Nanobody substitutions at the helical face of ZapA

The surface covered by this nanobody was a largely helical face of the cell division protein ZapA from Nitrososphaerota. It ran from a short loop, across aromatic and aliphatic side chains, to a pair of acidic residues.

Target sequence: MVTQSITVNGRNYTIILSEQTTMLVTRLRRLYNASYGDVESFDEISGAISSTINELRKHSINPEPREDDLDGVIQALLKLFEKKDANKS

Starting nanobody: QVQLQESGGGLVQPGGSLRLSCAASGSISSIIVMGWYRQTPGNQRELVATINIGGGTNYADSLKGRFTISRENAENTVYLQMNSLKPEDTAIYYCKYLIRERGGYVSTYWGQGTQVTVSS

All structures and outcomes here were computed, and none was measured in an experiment. Residues are numbered sequentially along each chain, without an antibody numbering scheme. Each candidate carried one binder substitution and was compared with the reference, meaning the best design up to that point.

1. Gly104Ala changed a CDR3 glycine whose backbone hydrogen-bonded to ZapA Ser50. It was predicted to be highly beneficial for binding, and the candidate became the reference. Alanine kept that bond and added packing against ZapA Ile53 and Asn54. Its methyl group probably filled a small gap beside the helix, and may also have stiffened the loop.

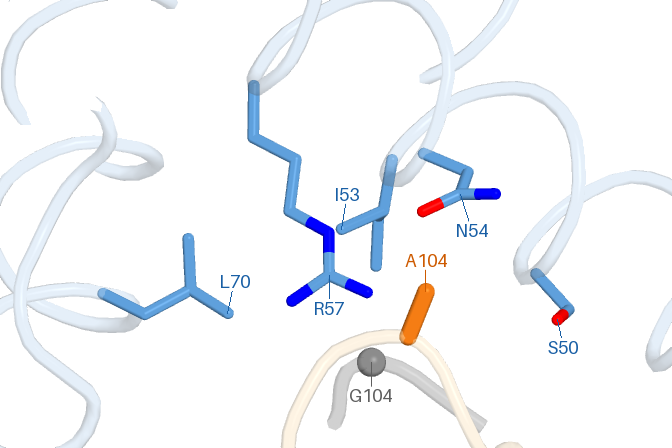
Gly104Ala near ZapA Ser50, Ile53 and Asn54, with the old side chain gray, the new one orange and target residues blue. Here and below, any dashes link polar atoms that lie close in one sampled model; some don't hold up in repeat predictions, and the text doesn't count them.

2. Asn52Val replaced a CDR2 residue that hydrogen-bonded to ZapA Asn33. The modelled binder held the target far less avidly, so the reference stood. Valine packed on ZapA Tyr32, but the pose shifted, and binder Ser29 and Ser30 lost their hydrogen bonds to ZapA Glu67 and Asp71. The asparagine amide may have helped keep the binder in register.

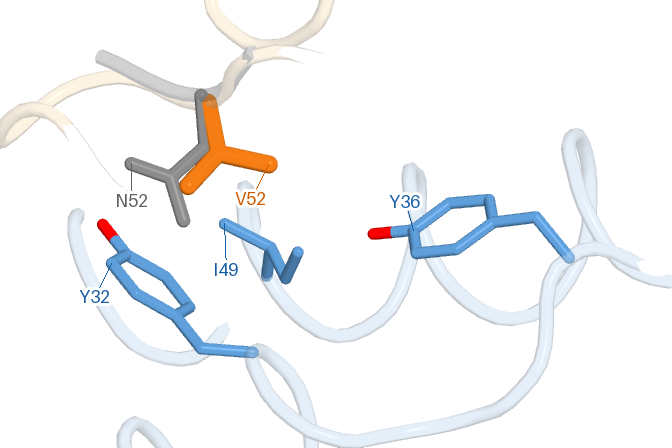
Asn52Val near ZapA Tyr32, Tyr36 and Ile49, with the old binder laid onto the new pose.

3. Glu101Asn altered a CDR3 residue with no consistent target contact. The variant was predicted to bind worse and was dropped. Asparagine only grazed ZapA Glu67, while binder Asn52 gained a hydrogen bond to the backbone of ZapA Tyr32. These contacts did not explain the decline.

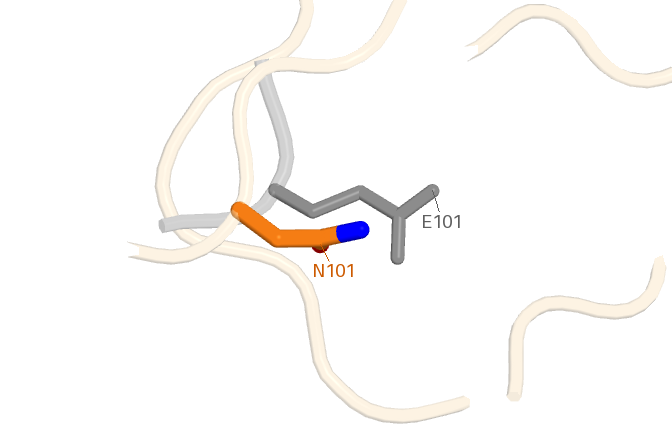
Glu101Asn, with no target residue close enough to be drawn.

4. Thr50Lys changed a CDR2 residue that brushed ZapA Ser35 and Tyr36. Predicted engagement with the target faded, and threonine stayed. The binder adopted a different pose, with lysine hydrogen-bonding to the backbone of ZapA Glu40 and packing on Phe42. A long, charged side chain probably did not fit beside the target loop in the original arrangement.

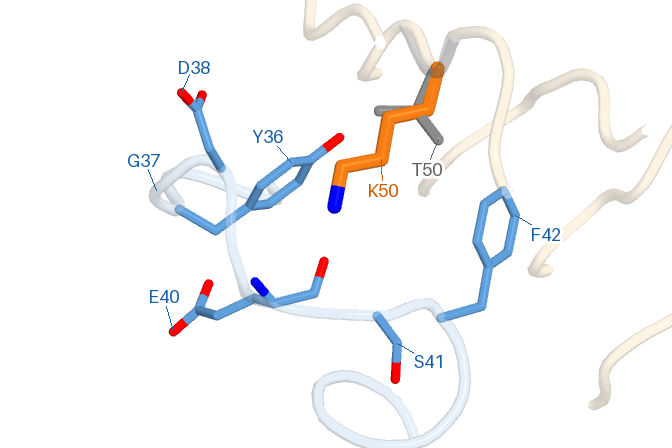
Thr50Lys near ZapA Tyr36, Glu40 and Phe42, with the old binder laid onto the new pose.

5. Val33Leu enlarged a CDR1 residue resting on ZapA Tyr36 and Phe42. Compared with the reference, the candidate showed a large loss of predicted affinity and was discarded. Leucine retained only Phe42, the pose shifted, and binder Tyr37 and Leu98 lost their contacts with ZapA Tyr36. The extra length may have pushed the binder off that aromatic ring.

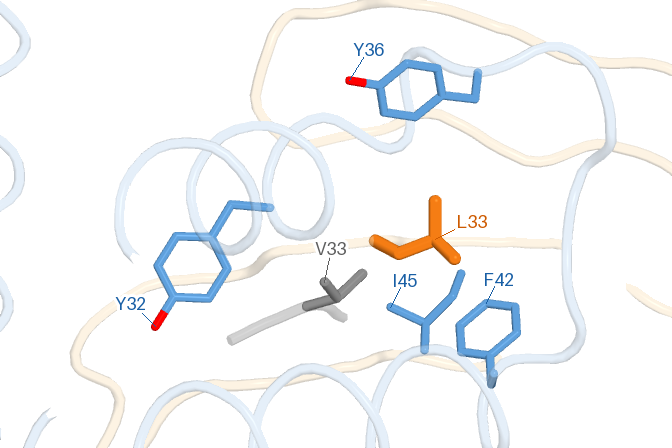
Val33Leu near ZapA Tyr32, Tyr36 and Phe42.

6. Lys96Arg exchanged a CDR3 residue that lay against ZapA Phe42. With arginine introduced, predicted binding stayed about the same, and lysine was retained. Arginine kept the packing, formed a salt bridge with ZapA Asp43 and hydrogen-bonded to the Val39 backbone. The cost of stripping water from these polar groups may have offset the new bonds.

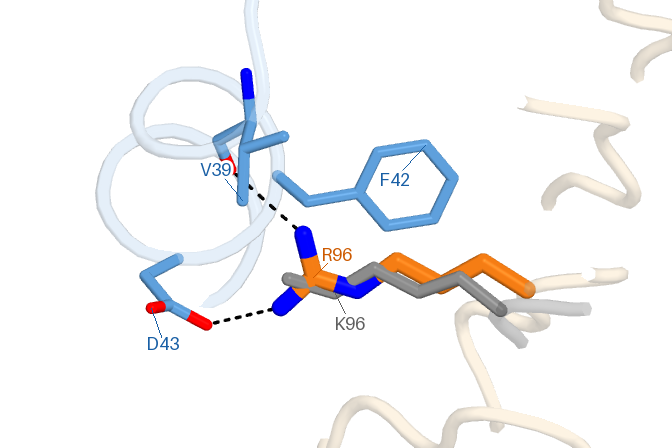
Lys96Arg near ZapA Val39, Phe42 and Asp43.

7. Ile32Leu moved the branch point of a CDR1 side chain touching ZapA Tyr32 and Ile49. It was predicted to be highly detrimental to binding and was not kept. Leucine reached only Tyr32. Binder Leu98 also lost ZapA Ile49, and binder Ser29 and Arg100 lost their bonds to ZapA Glu67. Since the two side chains are isomers, shape was the likely cause.

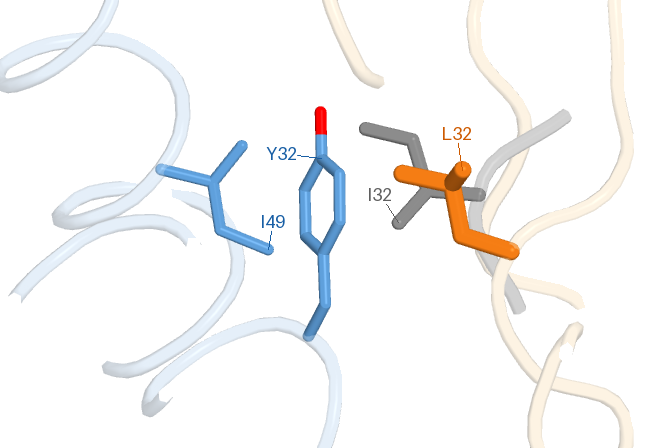
Ile32Leu near ZapA Tyr32 and Ile49.

8. Leu98Asn changed a CDR3 residue nestled among ZapA Tyr36, Phe42, Ser46 and Ile49. With asparagine, the binder was expected to bind much less avidly, and leucine remained. No reliable pose emerged, so no new contacts could be assigned. A short polar amide was probably a poor match for this mostly hydrophobic pocket.

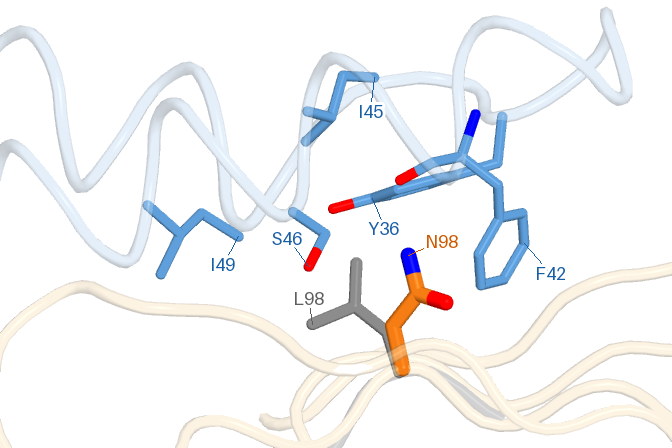
Leu98Asn near ZapA Tyr36, Phe42 and Ile49, with the variant laid onto the earlier design's pose.

9. Leu98Val shortened the same side chain, which had spanned ZapA Tyr36, Phe42, Ser46 and Ile49. The variant bound far worse in the model and was set aside. Valine touched the two aromatics but missed Ser46 and Ile49, and binder Val106 lost its packing on ZapA Ser50. Hydrophobicity apparently was not enough without reach.

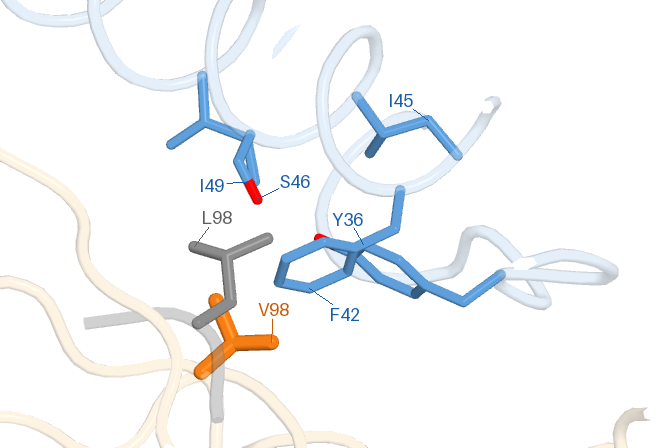
Leu98Val near ZapA Tyr36, Phe42, Ser46 and Ile49.

10. Ala104Tyr put a ring where alanine had bonded through its backbone to ZapA Ser50 and packed on Ile53 and Asn54. Computed engagement weakened, so alanine stayed. Tyrosine kept Ser50 and Asn54 but traded Ile53 for Arg57, while binder Ser29 and Arg100 lost their bonds to ZapA Glu67. The gap that suited a methyl group was probably too small for a ring.

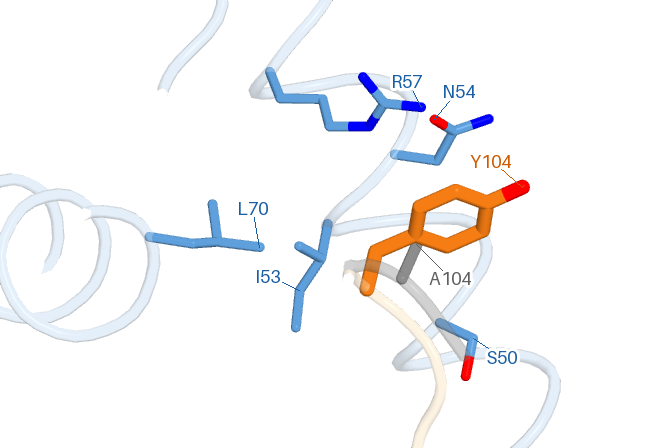
Ala104Tyr near ZapA Ser50, Ile53, Asn54 and Arg57.

11. Ser107Pro replaced a CDR3 residue in faint contact with ZapA Ser46. The candidate showed a steep fall in predicted affinity, leaving the reference unchanged. Proline packed on ZapA Phe42, but binder Leu98 lost ZapA Tyr36 and binder Tyr37 lost ZapA Val39, despite some gains elsewhere. Proline restricts the backbone and lacks an amide hydrogen, so it may have distorted CDR3.

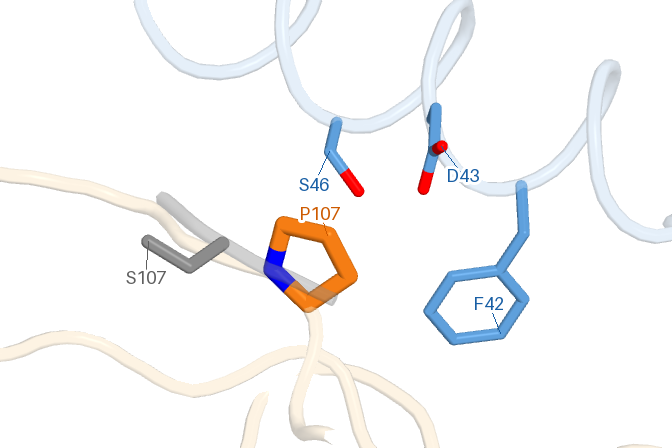
Ser107Pro near ZapA Phe42, Asp43 and Ser46.

12. Leu98Lys put a charge where leucine had met ZapA Tyr36, Phe42, Ser46 and Ile49. When it was introduced, predicted binding weakened sharply, and the candidate was dropped. The model could not place the binder with confidence. Lysine had the length, but burying its charge in a nonpolar pocket was probably too costly.

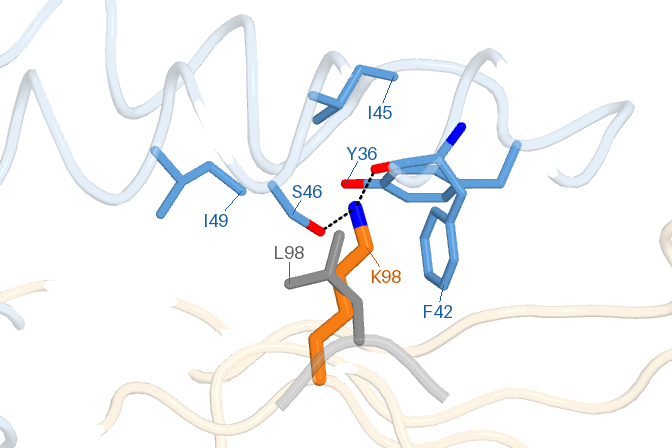
Leu98Lys near ZapA Tyr36, Phe42 and Ile49.

13. Leu98Met placed an unbranched side chain at the site bounded by ZapA Tyr36, Phe42, Ser46 and Ile49. It was predicted to benefit binding and joined Ala104 in the new reference. Methionine kept all those contacts and also reached ZapA Ile45. Long, flexible and nonpolar, it probably filled the pocket better than leucine, without the drawbacks of valine, asparagine or lysine.

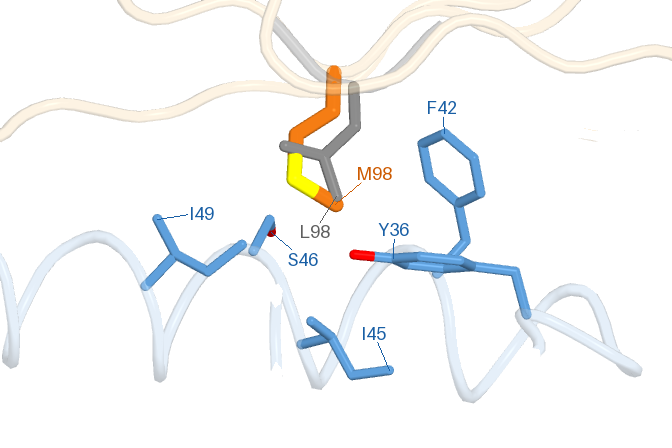
Leu98Met near ZapA Tyr36, Phe42, Ile45, Ser46 and Ile49.

14. Arg100Ile replaced a CDR3 residue that formed salt bridges with ZapA Glu67 and Asp71 and packed on Leu70. The resulting binder was expected to bind far less avidly, so arginine stayed. Isoleucine only skimmed ZapA Tyr32, Ile53 and Asp71, and binder Ser29 lost its bond to ZapA Glu67. Leaving the acidic pair without a positive partner was the likely cause.

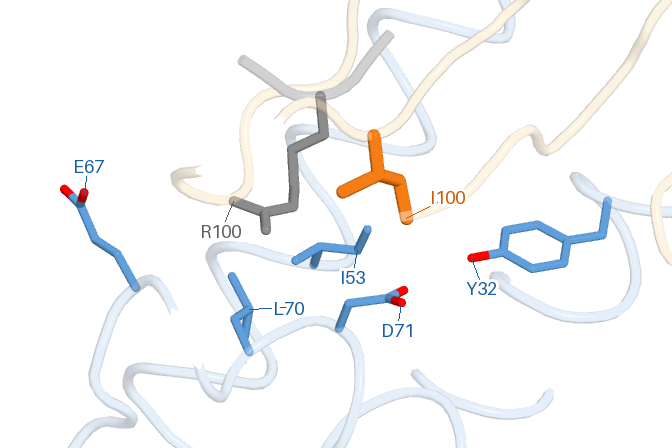
Arg100Ile near ZapA Glu67, Leu70 and Asp71.

15. Arg100Gln put a neutral amide in place of the arginine that bridged ZapA Glu67 and Asp71 and lay on Leu70. This variant was predicted to bind much worse and was not carried forward. Glutamine merely packed against Asp71, and binder Met98 lost ZapA Ile49. Taken with isoleucine, this suggested that the site needed charge and reach, which polarity alone could not replace.

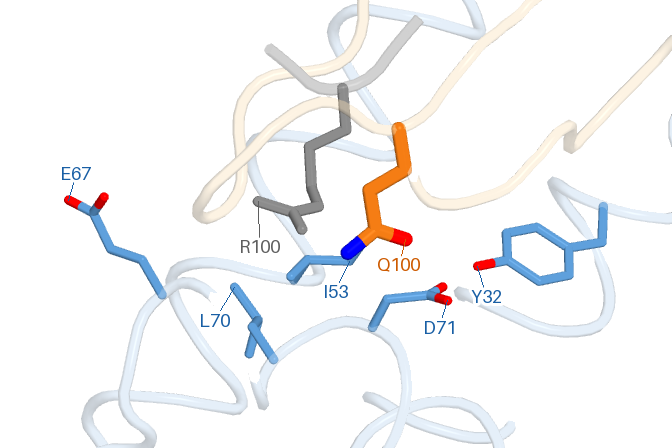
Arg100Gln near ZapA Glu67, Leu70 and Asp71.

16. Gly54Leu added a side chain at a CDR2 position with no stable target contact. Predicted engagement intensified, and the candidate became the reference. Leucine packed on ZapA Tyr32, although binder Thr50 lost its packing on ZapA Tyr36. Covering more of the Tyr32 ring with a hydrophobic group probably accounted for the gain.

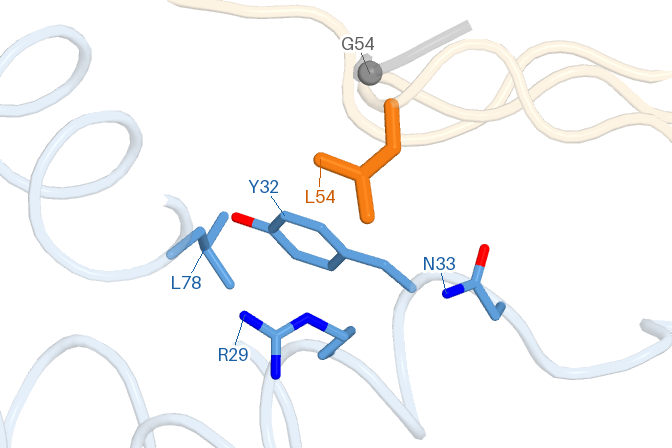
Gly54Leu near ZapA Arg29, Tyr32, Asn33 and Leu78.

17. Leu54Met lengthened the side chain resting on ZapA Tyr32. The candidate showed essentially no change in predicted affinity, and leucine was kept. Methionine held Tyr32 and extended to ZapA Arg29 and Leu78. Covering Tyr32 seemed to supply the benefit for both residues, with the outlying contacts adding little.

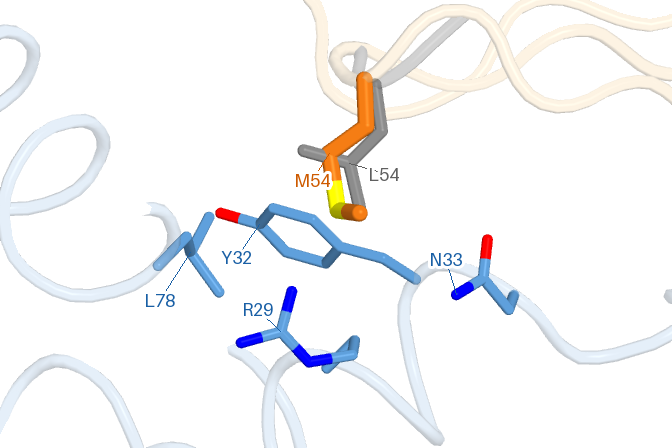
Leu54Met near ZapA Arg29, Tyr32 and Leu78.

The best design was Gly54Leu + Leu98Met + Gly104Ala. It had a confidently modelled interface and was predicted to bind far better than the starting nanobody.

Final sequence: QVQLQESGGGLVQPGGSLRLSCAASGSISSIIVMGWYRQTPGNQRELVATINILGGTNYADSLKGRFTISRENAENTVYLQMNSLKPEDTAIYYCKYMIRERGAYVSTYWGQGTQVTVSS

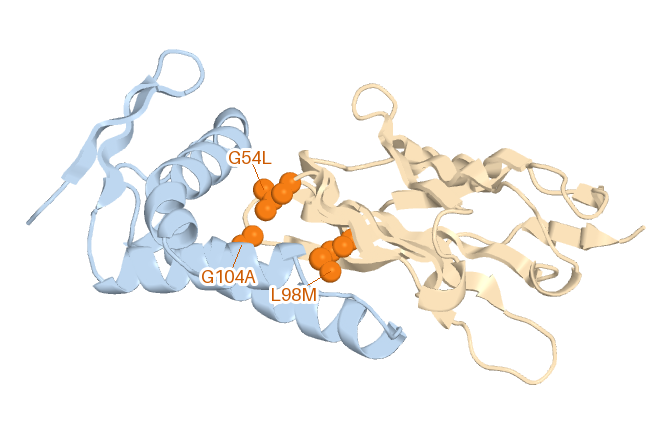
The whole final complex, with ZapA pale blue, the binder pale orange and the side chains that differ from the start as orange spheres.

For this face of ZapA, the predictions favored closely fitted hydrophobic packing alongside a charged anchor. Binder position 98 did best with a long, nonpolar methionine among ZapA Tyr36, Phe42, Ile45 and Ile49. Binder Ile32 and Val33, both branched close to the backbone, suited the neighbouring aromatics better than leucine did. Binder Arg100 supplied the anchor at ZapA Glu67 and Asp71, and binder Asn52 provided an amide for ZapA Asn33.

At the edges, the predictions favored alanine at binder position 104 against ZapA Ile53 and Asn54, and leucine or methionine at 54 over ZapA Tyr32. Lysine and arginine served about equally at 96. They disfavored short, polar or charged residues at 98, neutral ones at 100, a bulky ring at 104, lysine at 50, asparagine at 101 and proline at 107. New contacts were predicted to help only where the surrounding fit was largely preserved.